The target is Tripartite motif-containing protein 3-like, from Actinia tenebrosa, possibly just one domain of it: MAALKSLKDITDTFEEQLTCSLCLDVFTQPKTLSCLHSYCTRCIAQWYHTSGNQGGNRMDCPTCKTTIVVPDGDPSKLPSSFYLDSLLDLLHGMKSQANQPVLPHCVSCEQPRVLVAFCQQCNGLICEDCFNAHKT

The starting minibinder is: NIAKIILKILQEQDEENVSYIFYQFFKRAGNPGILEIIFELKDYMEKEGITSKRFRFFVDFIKEIEKRQ

A model of the two together, with the target as the first chain:
């Protein structure tokens, strides 16, 4: 059975991929450890402090137990992930539009369409009807 | 591999939703982090031999963006 999925279904799927395993919510200011596991800044800071390593420059990853260097004993100095920050921005943009099911506009006919091609003349994305008209 | 996860999500969506999701990426292509993800999606689609019609248009468009960098 094929069912049309809503924008909410799409954003829910992205949220599942952007969930912190410590707080079980969507990442807030995520940090990525050298083992490539990621957590909210607040969550990894709490983990660092509850593990008895306050003032130390090391901790274990909550997931894989790899020993992680904590710069200056300050978990807020752990590196951020460009990909996670960008995906979170994308997610927030999609959620702000979730109650407005809006197709993007074809640059040629200026109507809301499913976009299927790039047209160099129009310098933008166009629908199938305009693509066929331009490429004949 | 965030690009692989995104592509897996896209392969489960219909054409209208795929078009919408790619539009959201392209709308933000001025963001260097988003642009990098867009290029990785193209590279992964080509590496995996994904040539179905609902994805070929996006590969072509991303190649055009690459030329302008």
């Amino acid at each position: 059975m094929a069912a049309l999925k809503s924008l909410k279904d799409i954003t829910d799927t992205f949220e599942e991929q952007l969930t912190c395993s410590l707080c079980l919510d969507v990442f807030t200011q995520p940090k990525t450890l050298s083992c490539l596991h990621s957590y909210c800044t607040r969550c990894i800071a709490q983990w660092y402090h509850t593990s008895g390593n306050q003032g130390g420059n090391r901790m274990d990853c909550p997931t894989c137990k790899t020993t992680i260097v904590v710069p200056d004993g300050d978990p807020s100095k752990l590196p951020s992930s460009f990909y996670l920050d960008s995906l979170l921005d994308l997610l927030h943009g999609m959620k702000s539009q979730a109650n407005q099911p809006v197709l993007p506009h074809c640059v040629s006919c200026e109507q809301p369409r499913v976009l299927v091609a790039f047209c160099q003349q129009c310098n933008g994305l166009i629908c199938e009807d305009c693509f066929n008209a331009h490429k004949t | 591999n965030i690009a692989k996860i995104i592509l897996k999500i896209l392969q489960e969506q219909d054409e209208e939703n795929v078009s919408y999701i790619f539009y959201q990426f392209f709308k933000r292509a001025g963001n260097p982090g988003i642009l990098e993800i867009i290029f990785e999606l193209k590279d992964y689609m080509e590496k995996e031999g994904i040539t179905s019609k609902r994805f070929r248009f996006f590969v072509d468009f991303i190649k055009e963006i690459e030329k302008r960098q």

The target's site spans a helical face (L7, I10, F14, and a stretch from F82 to Q97), a loop around P101 to P104, and a strand region around V116, F118 and L125, with E128 nearby. All structures and binding effects here are computed predictions, not measurements. Mutations are always in the binder, and each mutant is compared with the incumbent, the best design so far. We begin with a design that cannot be placed on the target reliably.

Judge the I5F+F61M mutant: does predicted binding drop? Yes, it drops. The binder's first helix gains an aromatic ring and its fourth loses one, but neither design docks convincingly, so contacts cannot explain the result.

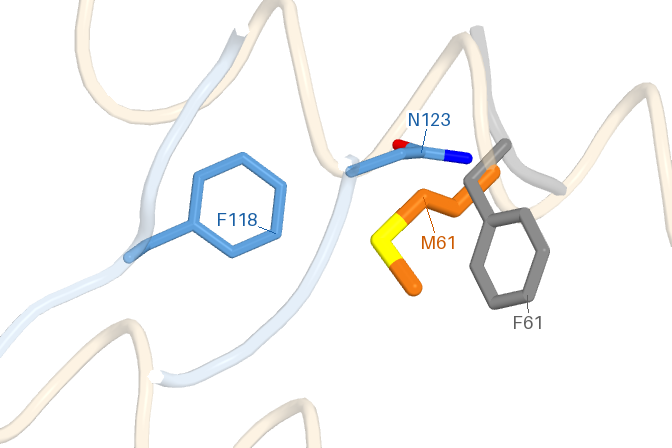
F61M near target F118 and N123, with the old binder overlaid on the new pose; in close-ups, old side chains are gray, new ones orange and target residues blue. Each close-up shows one of several predicted models, with close polar atoms joined by dashes; the text counts only contacts that most of the models share.

If we make E16Q+S19G, do we lose predicted affinity? Yes, it falls. The second helix gives up a charge and acquires a glycine, which tends to destabilize helices, though without a trustworthy pose the cause stays open.

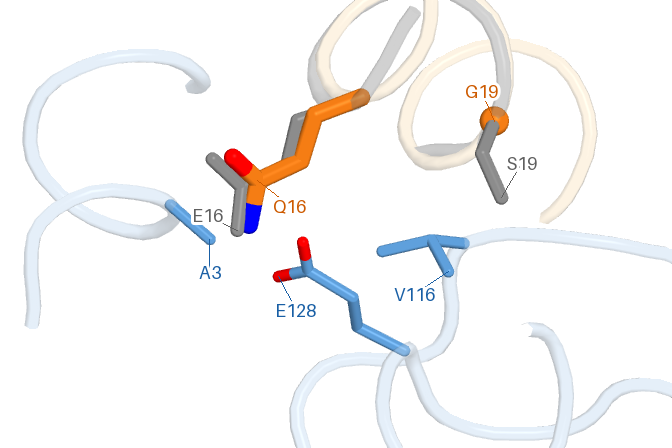
E16Q+S19G near target A3, V116 and E128, with the old binder overlaid on the new pose.

Could you tell me whether E16H+R68L improves affinity? No, predicted affinity drops. Two charged residues are replaced, in the second and fourth helices, and there is still no dependable interface to interpret.

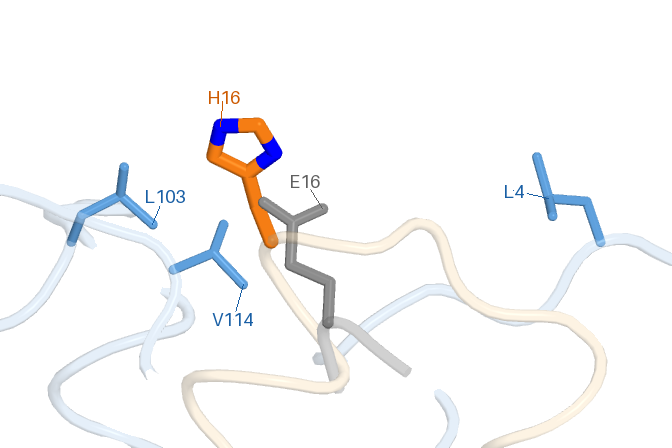
E16H near target L4, L103 and V114.

What does F61M+Q69N do to binding? It weakens it in the prediction. The methionine now comes with a shorter amide at the binder's tip, but the placement remains uncertain and the starting design stays the incumbent.

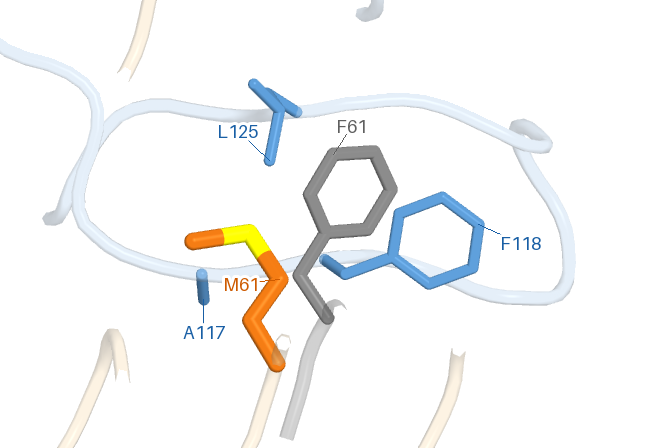
F61M near target A117, F118 and L125.

Judge the K53R+F57A mutant: does predicted binding drop? No, it climbs, and a credible pose emerges where there was none. In the fourth helix, R53 forms a salt bridge with the target's E128 and leans on its F131, while A57 sits against its A117. Removing the bulky ring may let the helix approach the strand, with arginine supplying an anchor, though neither mutation is tested alone. Both are carried forward.

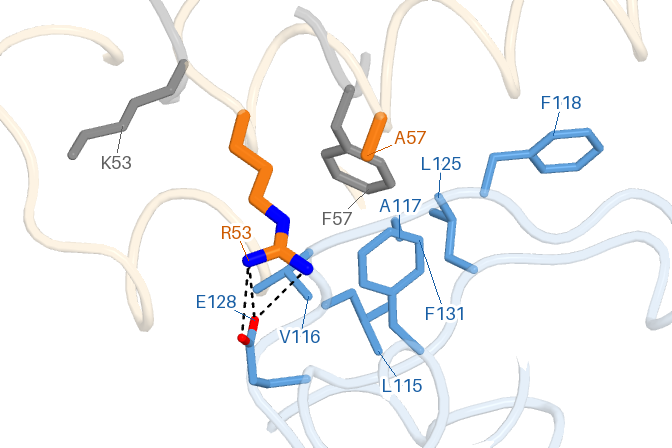
K53R+F57A near target V116, A117, E128 and F131.

If we make E15N+N17Q, do we lose predicted affinity? Yes, it falls steeply, and the pose becomes unreliable. In the incumbent's second helix, E15 only grazes the target's V114, but N17 hydrogen bonds to its S6 and rests on its I10. Glutamine's extra carbon may spoil that close polar fit.

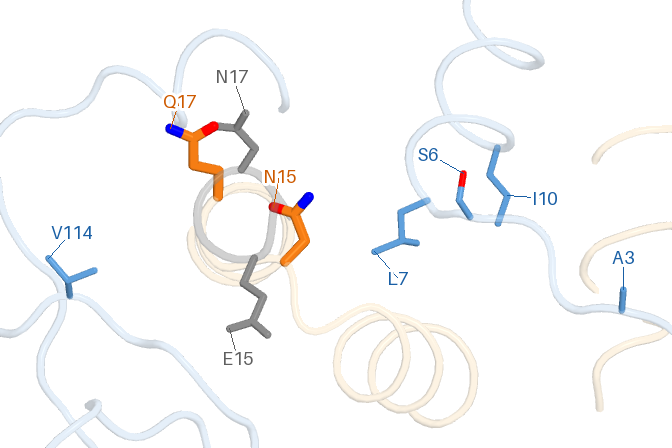
E15N+N17Q near target S6, I10 and V114.

Would you say I9V+G33H improves affinity? Yes, predicted affinity improves. In the first helix, I9 meets the target's T13 and F14, whereas the smaller V9 meets its D9, I10 and T13. In the third helix, histidine lies against the target's F82, Y83 and S86, which glycine hardly reaches, plausibly giving that aromatic patch a ring to work with. Elsewhere, binder Y20 gains a hydrogen bond to the backbone of target G93, and R53 leaves target F131. This is the new incumbent.

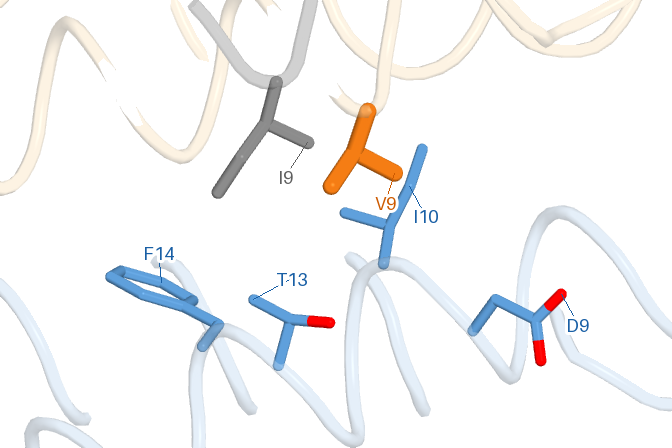
I9V near target D9, I10, T13 and F14.

What does R28E+R53Q do to binding? It greatly weakens predicted binding and leaves no reliable pose. In the incumbent, R28 of the second helix grips the target's D89 through a salt bridge and a backbone hydrogen bond, while R53 pairs with its E128. The mutant removes both positive charges and probably sets one acid against another at D89.

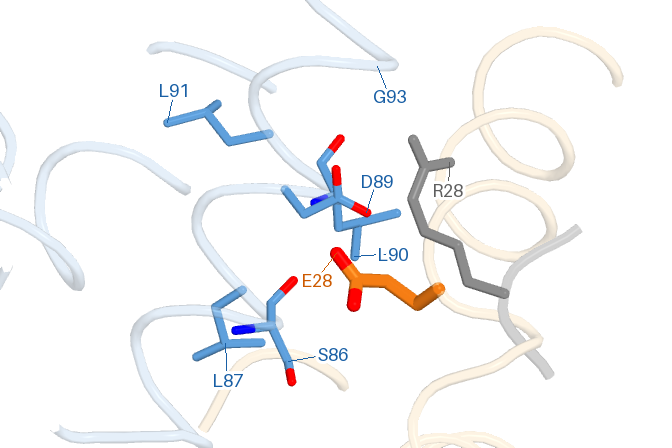
R28E near target D89 and L90, with the mutant overlaid on the earlier pose.

Judge the L10G+R68Y mutant: does predicted binding drop? Yes, sharply, and the docking turns uncertain. Binder L10 normally nestles against the target's I10, while R68 just brushes its F118 and N123. Glycine seems the likelier culprit, since it removes a hydrophobic contact and may loosen the first helix.

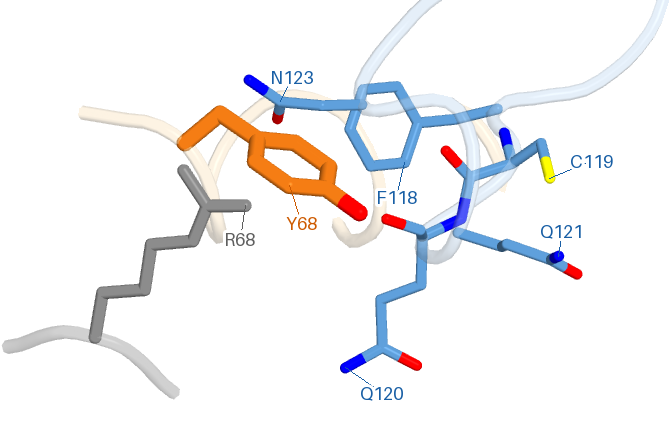
R68Y near target F118, Q120 and N123, with the mutant overlaid on the earlier pose.

If we make I5F+I6F, do we lose predicted affinity? Yes, a great deal, along with any clear pose. The incumbent's I5 touches the target's T13, and its I6 skims F14. Two adjacent rings may be too much bulk where these helices meet.

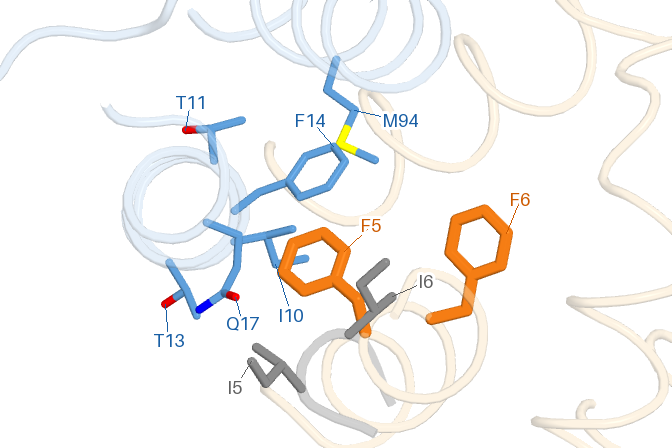
I5F+I6F near target T13, F14 and Q17, with the mutant overlaid on the earlier pose.

Can you tell me whether E16W+S19L improves affinity? No, predicted affinity plunges, and the binder no longer settles in place. The incumbent's E16 lies against the target's L103, while S19 touches its V114 and hydrogen bonds to the backbone of its L115. Leucine's side chain cannot make that bond, and both larger residues may crowd the loop.

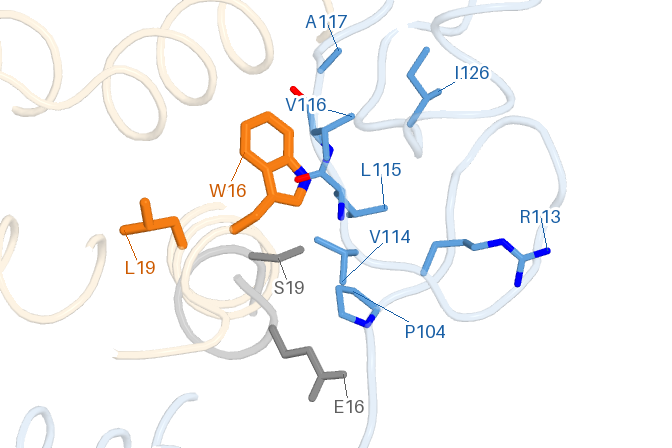
E16W+S19L near target P104, V114 and L115, with the mutant overlaid on the earlier pose.

What does Y23S+F61M do to binding? It greatly strengthens predicted binding. In the second helix, serine keeps tyrosine's contact with the target's P104 using far less bulk. In the fourth, M61 retains the contact F61 makes with target F118 and also reaches L125. Binder S19 shifts onto target P104, and Y20 gains contacts with target P101 and the M94 backbone, suggesting that the helix reseats. F61M has appeared in two poorer mutants, so its value may depend on its company. Both mutations join the incumbent.

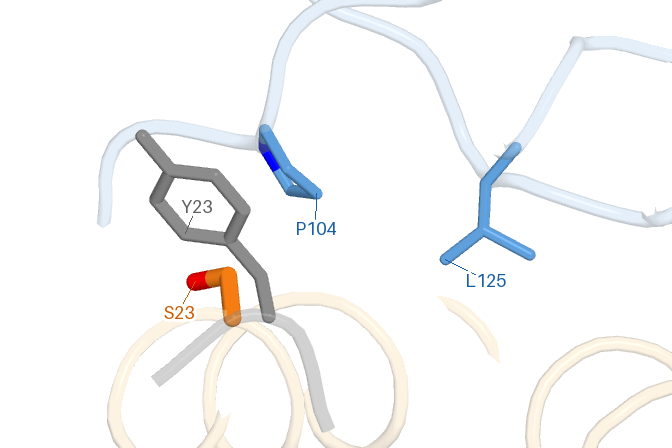
Y23S near target P104 and L125.

Judge the I6F+Q13G mutant: does predicted binding drop? Yes, it drops. Binder F6 extends isoleucine's contact with the target's F14 to its I10 and M94. However, Q13, in the loop after the first helix, hydrogen bonds to the backbone of target S6 and touches I10, whereas glycine holds on to nothing. Binder V9 also slips off target D9 and T13. The added hydrophobic contact apparently fails to make up for these losses.

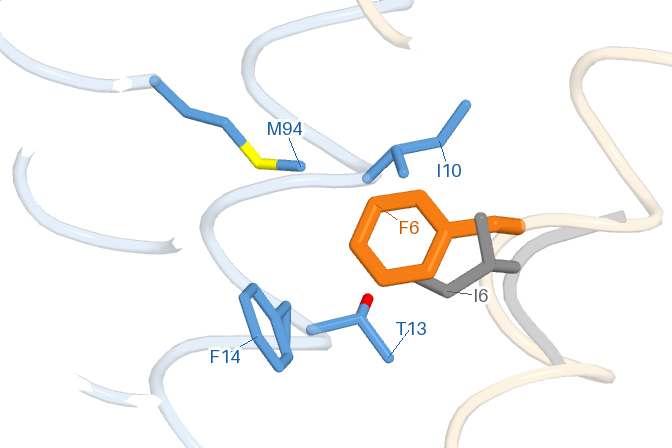
I6F near target I10, F14 and M94.

If we make Q24H+A57Y, do we lose predicted affinity? Yes, heavily. Binder H24 meets the target's G93 and M94 just as glutamine does. Y57 keeps alanine's contact with target V116 but loses A117, and neighboring F58 comes off target L125. A large ring at 57 may wedge the fourth helix away from the strand.

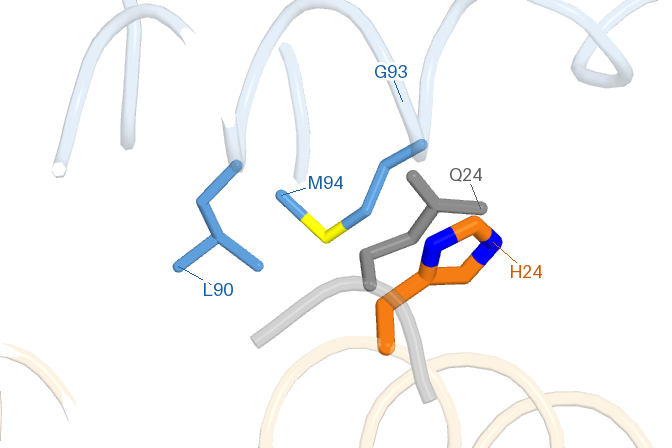
Q24H near target L90, G93 and M94.

Do you think K8D+Y20I improves affinity? Yes, predicted affinity improves. Position 8, in the first helix, makes no lasting target contact with either charge. I20 keeps tyrosine's contacts with the target's L7 and Q97 but trades M94 and P101 for V102 and L103, giving up the backbone hydrogen bonds to G93 and M94. A compact hydrophobic side chain may fit this pocket well enough to outweigh them, though an indirect effect of D8 is possible. The incumbent takes both mutations.

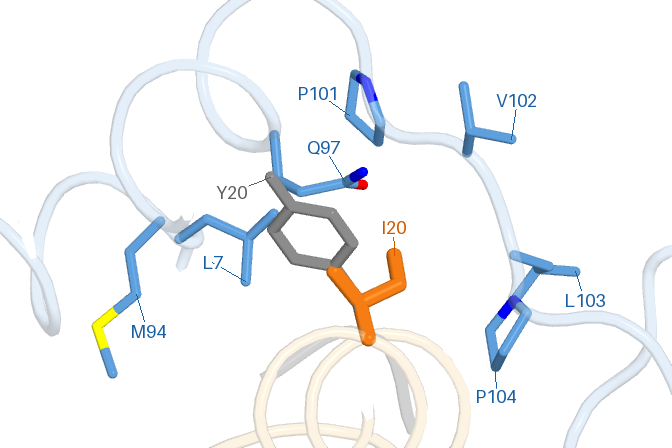
Y20I near target L7, Q97, V102 and L103.

What does Q24L+H33G do to binding? It weakens modelled binding. Leucine preserves glutamine's contacts with the target's G93, M94 and Q97. Glycine at 33, however, loses target F82 and only just reaches Y83. Together with the earlier gain when H33 arrives, this suggests that covering the aromatic patch matters.

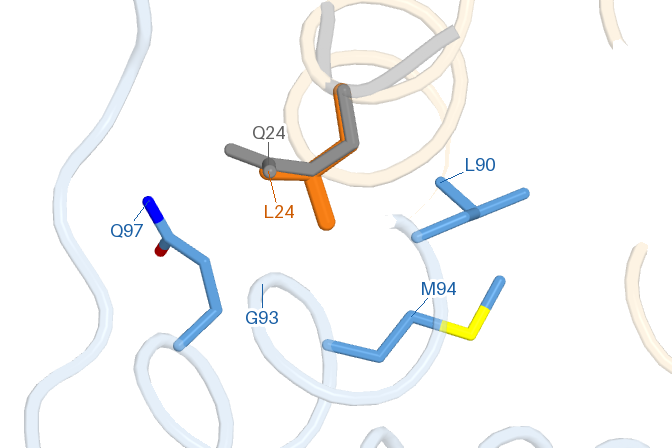
Q24L near target G93, M94 and Q97.

Judge the I20T+E64G mutant: does predicted binding drop? Yes, drastically, with no dependable pose left. Threonine puts a hydroxyl where I20 meets the target's greasy L7, V102 and L103. Glycine strips away the side chain of E64, which rests on target F118 and hydrogen bonds to Q120. Either could be responsible.

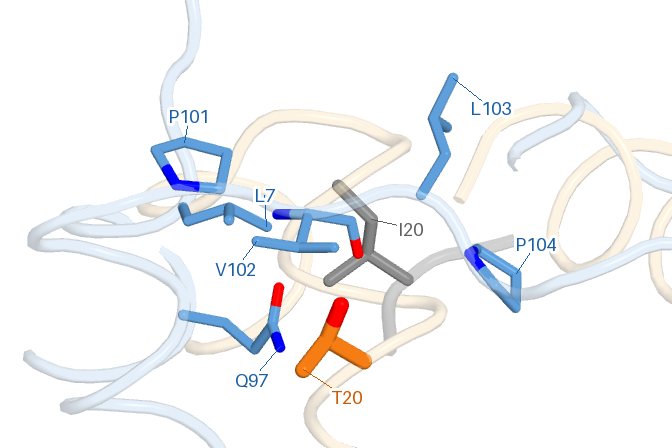
I20T near target L7, V102 and L103, with the mutant overlaid on the earlier pose.

If we make R28K+A57Y, do we lose predicted affinity? Yes, it falls a long way. Lysine keeps the salt bridge to the target's D89 but loses arginine's backbone hydrogen bond and its snug fit against D89 and L90, so charge alone may not suffice. Y57 touches target L115, V116 and L125 but again loses A117, while binder F58 lets go of L115. Both mutants containing A57Y fare much worse, which hints that this spot has little room.

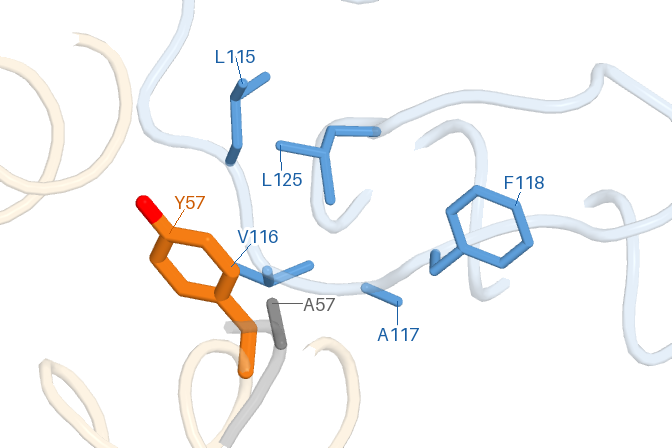
A57Y near target L115, V116, A117 and L125.

The best design overall carries K8D+I9V+Y20I+Y23S+G33H+K53R+F57A+F61M. It has a confidently modelled interface and is predicted to bind far better than the start: NIAKIILDVLQEQDEENVSIIFSQFFKRAGNPHILEIIFELKDYMEKEGITSRRFRAFVDMIKEIEKRQ

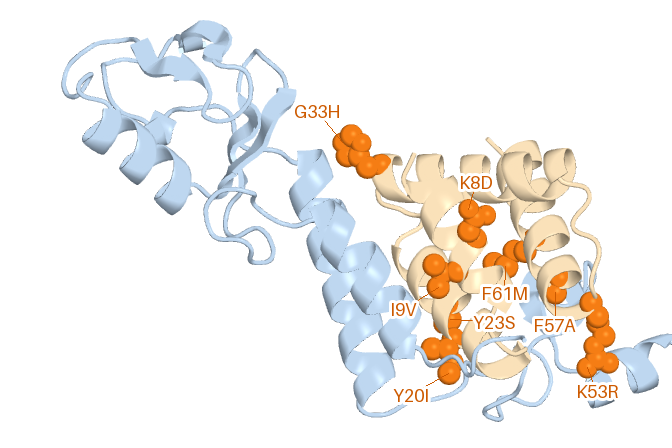
The final complex, with the target pale blue, the binder pale orange and side chains that differ from the start as orange spheres.

The predictions favor a binder that covers both the helical face and the strand region with well-fitted hydrophobic side chains. Binder V9 and L10 meet the target's I10, I20 sits among its L7, V102 and L103, and I21 and F25 cover its M94. Across the site, binder F58 and M61 share the target's L125, and H33 offers a ring to its F82 and Y83. Small residues are favored at binder positions 19, 23 and 57, facing the target's P104 and its stretch from L115 to A117.

Polar anchors complete the predicted interface: arginines at binder positions 28 and 53 for the target's D89 and E128, and hydrogen bonds from binder Q13, S19 and E64 to the target's S6 backbone, L115 backbone and Q120. Since mutations come in pairs, each single preference is an inference. Still, the predictions argue against replacing those arginines, adding bulk at 19 or 57, placing rings at both 5 and 6, lengthening N17, putting threonine at 20, or trading interface side chains for glycine.